User: A loop tryptophan, with phenylalanines on either side, marks this site on the outer membrane lipoprotein Blc.

Target: MKNLSPLTIVDKVDLSRYLGNWYEIARYPNRFQKGCLKSRATYAMREDGRIAVINECTDEKTGKLRQAKGKAWVVDTTTNAKLKVSFFWPFSGDYWIVELGRDYEYAVIGHPKRTYLWILSRETVMGDDLFDAIVSRLAKQGYDPSRLIRTDHS

Starting minibinder: EEFEEPVHPVSFQPRDEEDFREKKRLFEEVVRRYRPGTENERKRLAAIRPLAEAPTPEEFSRRLEAAQAFIEELDRQ

This is the structural model for those sequences.
Amino acid sequence: MKNLSPLTIVDKVDLSRYLGNWYEIARYPNRFQKGCLKSRATYAMREDGRIAVINECTDEKTGKLRQAKGKAWVVDTTTNAKLKVSFFWPFSGDYWIVELGRDYEYAVIGHPKRTYLWILSRETVMGDDLFDAIVSRLAKQGYDPSRLIRTDHS
Amino acid sequence: EEFEEPVHPVSFQPRDEEDFREKKRLFEEVVRRYRPGTENERKRLAAIRPLAEAPTPEEFSRRLEAAQAFIEELDRQ
Repeated sequence: MKNLSPLTIVDKVDLSRYLGNWYEIARYPNRFQKGCLKSRATYAMREDGRIAVINECTDEKTGKLRQAKGKAWVVDTTTNAKLKVSFFWPFSGDYWIVELGRDYEYAVIGHPKRTYLWILSRETVMGDDLFDAIVSRLAKQGYDPSRLIRTDHS
Repeated sequence: EEFEEPVHPVSFQPRDEEDFREKKRLFEEVVRRYRPGTENERKRLAAIRPLAEAPTPEEFSRRLEAAQAFIEELDRQ
């Protein structure tokens, strides 16, 4: 088994500011998003204290909305940057916020094994300078930037 | 006893025959390894078992919808 450096995460996240809509700017390929265009997520607080998750995309063949509803919960209350997400019991995934803009304008979601990666933004477009800086930092953390697929929302 | 999934899935519904076999395998693993400790967990596992036994993508899709609806109802209790 390969030894991986510990994944750096954000020191503290204000979850109330993290909620709302997020557009995918780029991601690693994964089988659950094959055929998805314009991927996006919406997060909202649930009455039970967990986070409601709605992931959406446009099906590339039919043009119709594809949607999945799930829930997320914090597993490290010190930072609020390590969450679990689940869309179908008993499955769950690690949702680690590894970067977060000062004004919550972008976020980078990673995984301790570097097997998944998402770059998210409040806007559908991210400037090249910011994108390149994010990619450079991720490469230093053991992610492979050549695997990233850019997501077009036009 | 963790059963891993990607953090941004859009659907467990299969897209084609290969995807059906891969997703069915996820549920086969749950049925094989999950050890329920409560009545609630036993009910959830029972709702999932038909997915591991589905013979076709079409049957898997129908059973997935039924299982998800049942589990969501349990979540509300």

How do they meet?

Advisor: That tryptophan is target W89. The binder's helices surround it and its neighbours F88 and F91, while a short binder strand pairs with target S92 and leads into a loop beside target F32 and W118. All structures and binding outcomes here are computed predictions, not measurements.

User: What does P9G + V10A do to the binder?

Advisor: It is predicted to strengthen binding and becomes the parent, the design that further substitutions build on. Glycine gives up proline's packing against target F32 and F87, and position 10 takes it over, leaving target C36, C57, R66 and Q67. Smaller residues may let the loop settle differently.

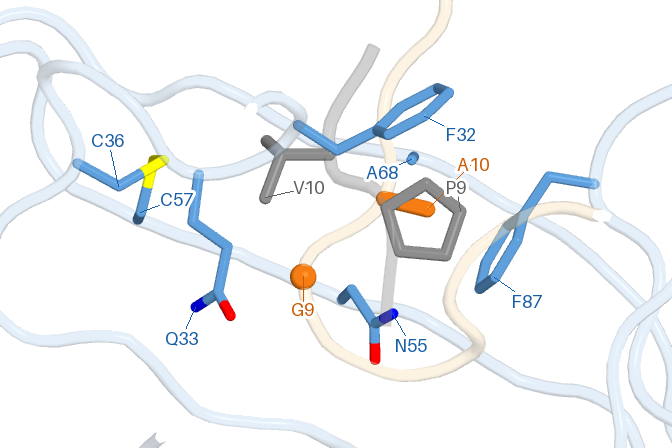
P9G + V10A near target F32, N55 and F87, with old side chains gray, new ones orange and target residues blue. Each close-up shows one of several predicted models, with close polar atoms joined by dashes; the description keeps to bonds found in a majority of the models.

User: And E22Q + L45N?

Advisor: This mutant is less likely to bind, by the model. Before and after, position 22 only grazes target R31, and 45 target W89, so their contacts explain little. Asparagine may suit the helix less than leucine does.

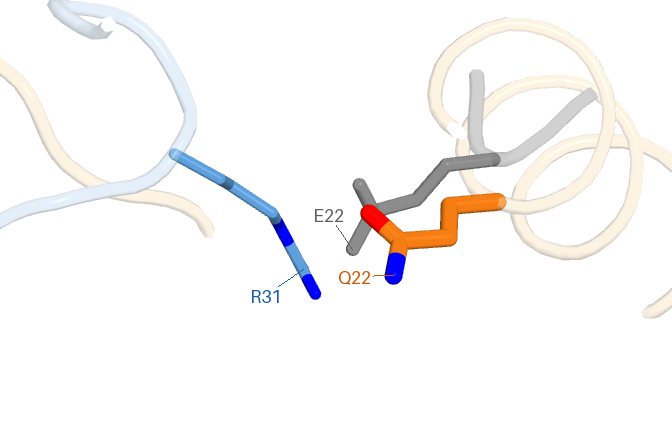
E22Q beside target R31.

User: What about E4T + F12L?

Advisor: The pair is predicted to weaken binding. Threonine loses glutamate's hydrogen bond to target H111. Leucine keeps target F32 and F88 but misses F87 and F91, which the larger ring reaches. Either loss could matter.

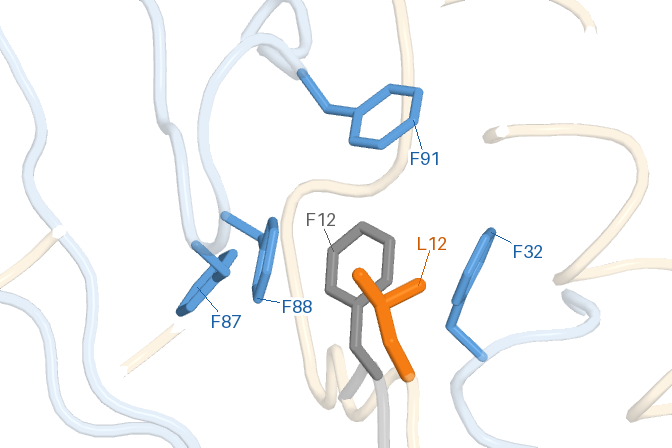
F12L among target F32, F87, F88 and F91.

User: V30I + Y34F?

Advisor: By the model, binding is far less likely. Position 30 still rests against target P90 and F91, while position 34, without its hydroxyl, keeps target W89 but loses P90. This mutant cannot separate the two effects.

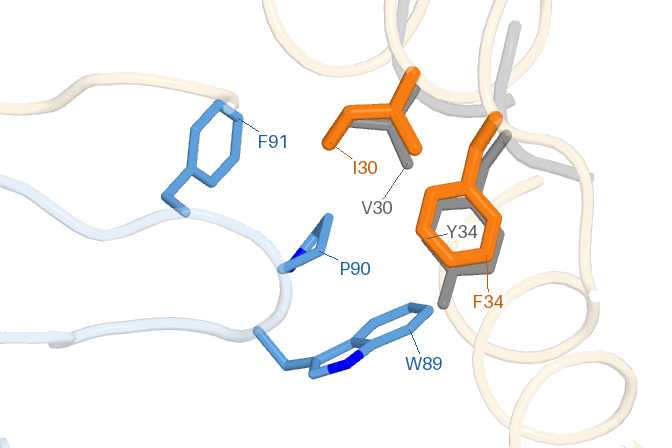
V30I + Y34F beside target W89, P90 and F91.

User: And V30I alone?

Advisor: It too is predicted to weaken binding greatly. Isoleucine touches target P90 and F91 as valine does, but binder Y34 loses target P90. The extra carbon may crowd a snug fit.

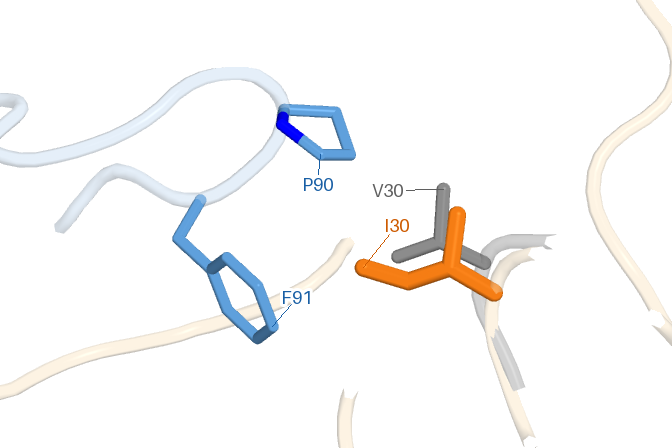
V30I against target P90 and F91.

User: How does H8F + V30A fare?

Advisor: Predicted binding is about unchanged, so the parent stays. Phenylalanine trades histidine's hydrogen bond to target E24 for broader packing, including target R40 and L120. Alanine still reaches target P90 and F91. Both may be tolerated, or their effects may cancel.

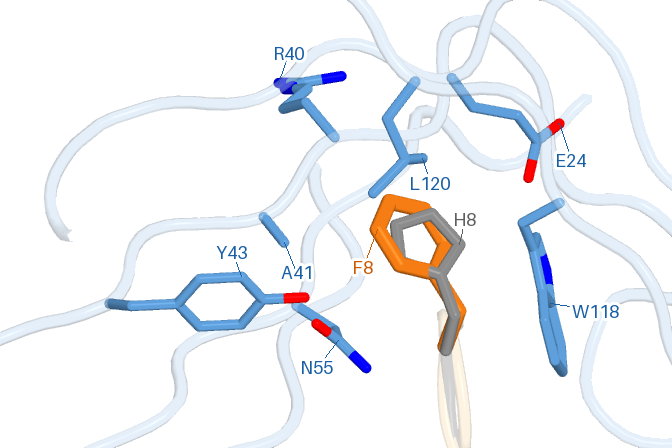
H8F among target E24, R40, A41, W118 and L120.

User: G9P + A10I?

Advisor: Together they are predicted to weaken binding. Proline reclaims target F32 and F87 from position 10, whose isoleucine lies against target C36, C57 and R66. Despite a new backbone hydrogen bond to target F32, bonds to target E24 and K34 disappear. This resembles the starting arrangement, apparently a poorer fit.

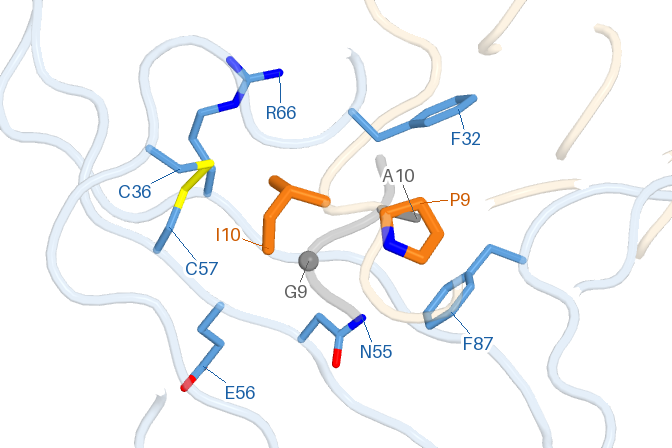
G9P + A10I near target F32, C36, C57, R66 and F87.

User: What happens with V30D + I48V?

Advisor: The mutant is far less likely to bind, by the model, and cannot be placed reliably. In the parent, V30 covers target P90 and F91, and I48 covers target F88 and W89. Burying a charge there is probably costly, and valine may leave a gap.

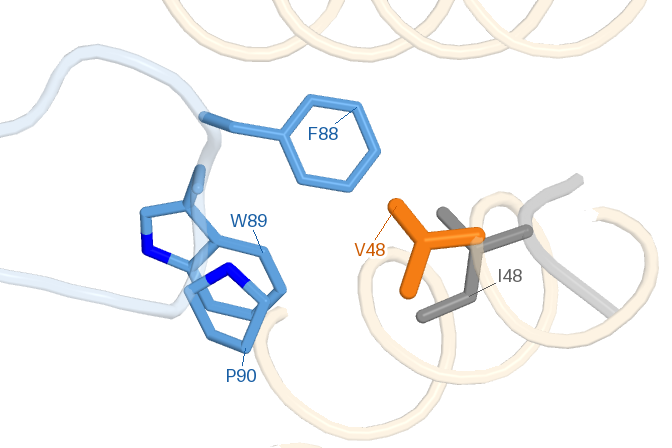
I48V near target F88, W89 and P90.

User: H8Y + F12A?

Advisor: Binding is predicted to weaken. Tyrosine keeps target W118 but loses A41 and the hydrogen bond to E24. Alanine abandons target F32, F87, F88 and F91. Both mutants that shrink binder F12 suffer, suggesting its ring matters, though neither isolates it.

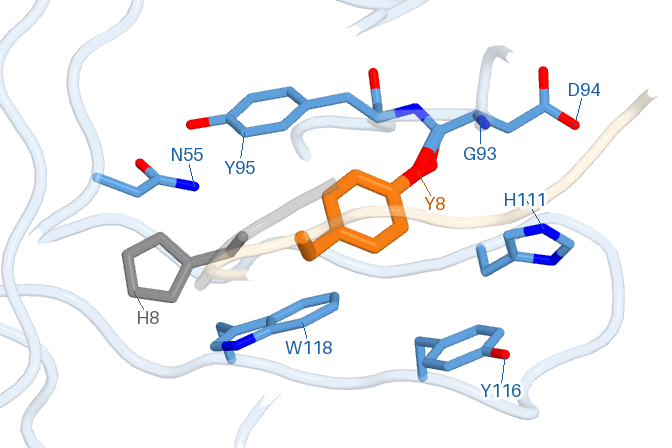
H8Y near target N55, Y95 and W118.

User: How about L26N + L51E?

Advisor: The model makes binding far less likely and gives no dependable arrangement. The parent's L26 touches target F32 and F91, and its L51 touches target F88. Polar replacements presumably cover these rings poorly and may unsettle the helices.

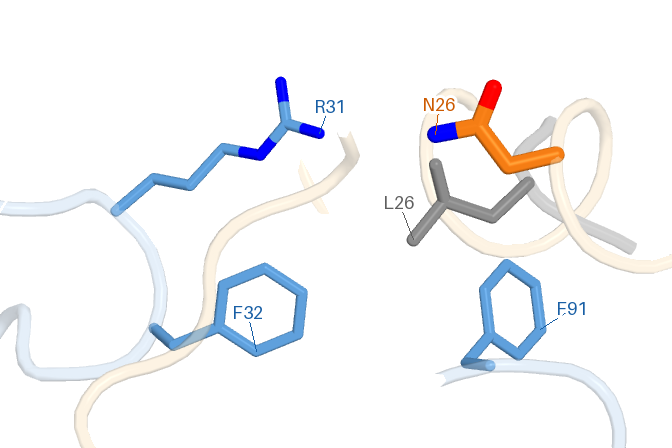
L26N, laid onto the parent's pose, near target R31, F32 and F91.

User: P6Y + V30Q?

Advisor: These are predicted to weaken binding sharply. Tyrosine keeps target F32 but exchanges Y116 and W118 for F91, and binder E5 loses its backbone pairing with target S92. Glutamine puts a polar group where valine meets target P90 and F91. Either larger residue could displace the strand.

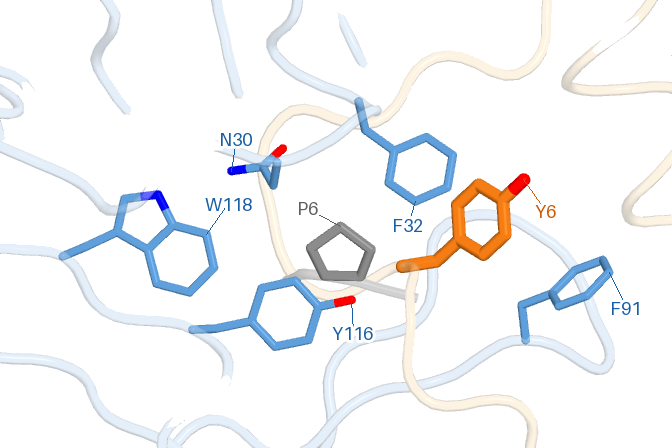
P6Y among target F32, F91, Y116 and W118.

User: What of V7P + H8I?

Advisor: This mutant is more likely to bind, by the model, and becomes the parent. Proline keeps valine's contacts and adds target D94 and Y116. Isoleucine drops the hydrogen bond to target E24 and lies against target Y95 and W118, while binder G9 gains a backbone hydrogen bond to target N55. A stiffer, more hydrophobic loop plausibly suits these aromatics.

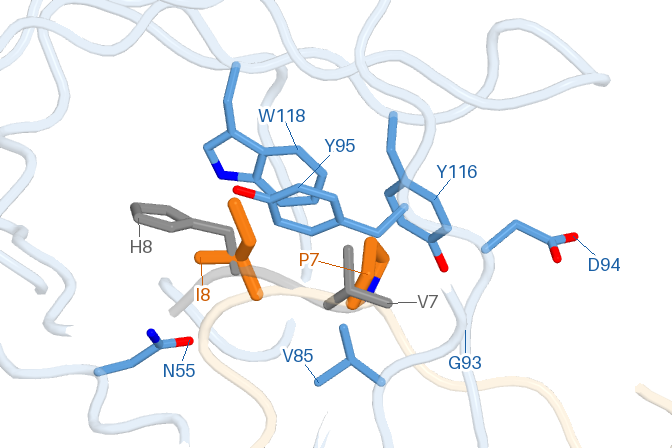
V7P + H8I beside target N55, Y95, Y116 and W118.

User: A10V?

Advisor: Restoring valine is predicted to weaken binding. Position 10 leaves target F32 and F87 for C36, C57, R66 and Q67, adding a backbone hydrogen bond to target A68. Alanine's fit against the rings seems worth more than those contacts.

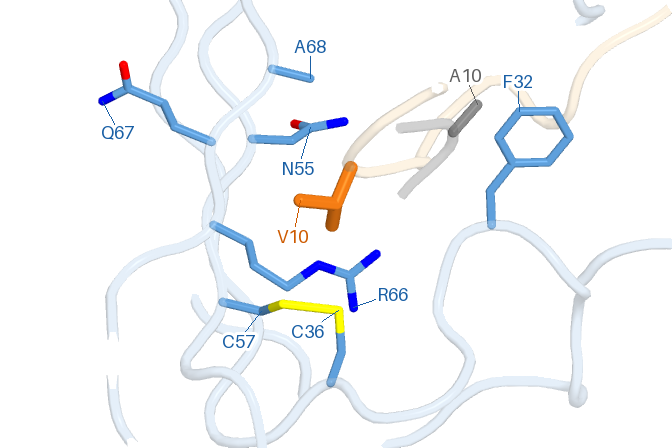
A10V, with the parent laid onto the new pose, near target F32, C36, C57 and A68.

User: And E5Q?

Advisor: It is predicted to strengthen binding and is carried into the parent. Glutamine keeps the hydrogen bonds to the target backbone at F87 and S92 and adds one at V85. Its amide can donate hydrogen bonds, which charged glutamate cannot, probably explaining the gain.

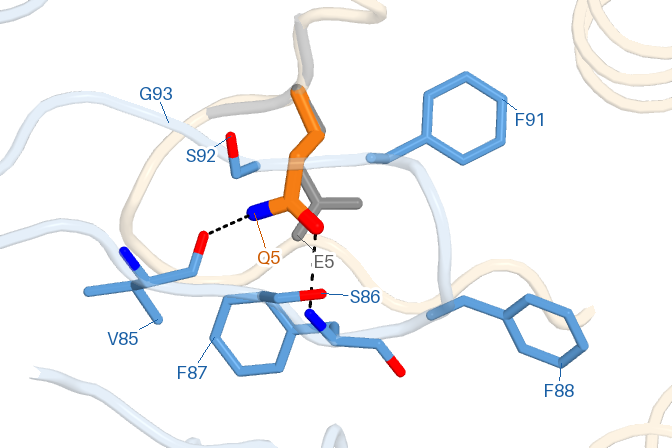
E5Q beside target V85, S86, F87 and S92.

User: What does F27L do?

Advisor: It makes binding less likely, by the model. Leucine still touches target F88 and F91, and contacts elsewhere are both gained and lost, so the cause is unclear. A flat ring may fill this space better.

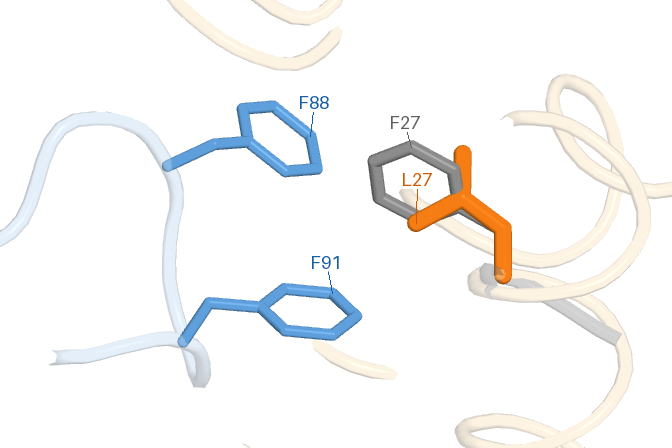
F27L against target F88 and F91.

User: Q68G?

Advisor: The mutant is about as likely to bind, by the model, and is not kept. Glycine loses most of glutamine's contact with target F88, which therefore seems dispensable.

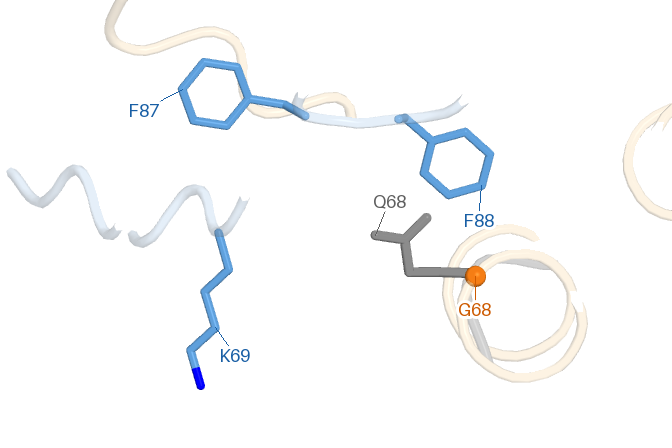
Q68G near target K69, F87 and F88.

User: And Y34F alone?

Advisor: Predicted binding hardly changes, and the parent stays. The ring keeps target W89 and loses P90, so the hydroxyl appears to add little. That fits V30I causing the earlier pair's decline.

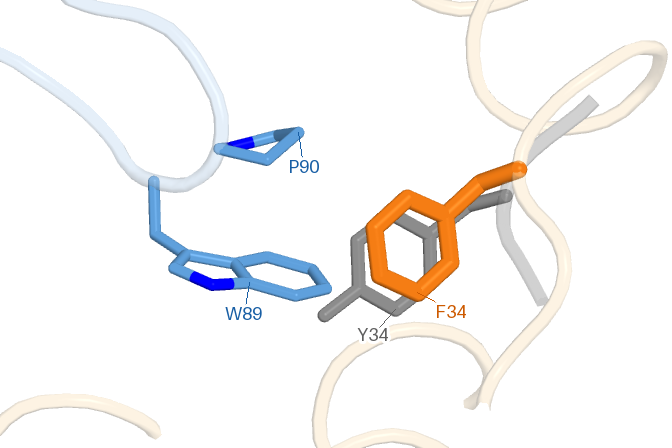
Y34F beside target W89 and P90.

User: Which design comes out best, and what does this target want?

Advisor: The best carries E5Q + V7P + H8I + P9G + V10A. By the model, it is far more likely to bind than the start, with a confidently predicted interface.

Its sequence: EEFEQPPIGASFQPRDEEDFREKKRLFEEVVRRYRPGTENERKRLAAIRPLAEAPTPEEFSRRLEAAQAFIEELDRQ

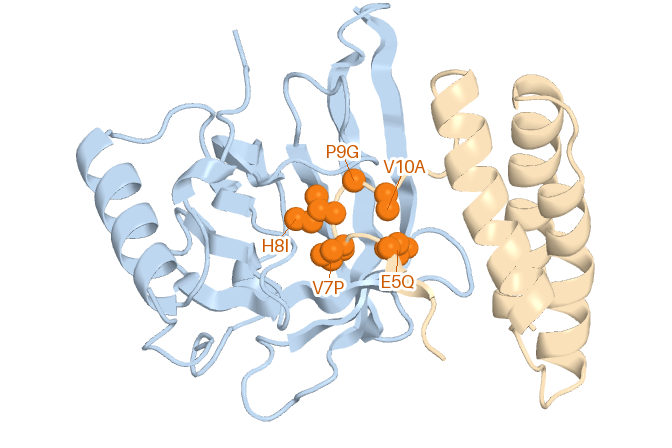
The final complex, with the target pale blue, the binder pale orange and side chains that differ from the start as orange spheres.

The predictions favor a binder strand paired with target S92, with glutamine at 5 bonding to the target backbone. In the following loop, they favor proline at 7 together with isoleucine at 8 against target Y95 and W118, then glycine at 9 and alanine at 10, the latter against target F32 and F87.

They also favor hydrophobic cover for the target loop from F88 to F91: phenylalanine at binder position 27, nothing larger than valine at 30 and, judging only from paired substitutions, phenylalanine at 12 and aliphatic residues at 26, 48 and 51. Avoid extra bulk at binder positions 10 and 30, and probably at 6, and keep new polar or charged side chains out of that hydrophobic cover.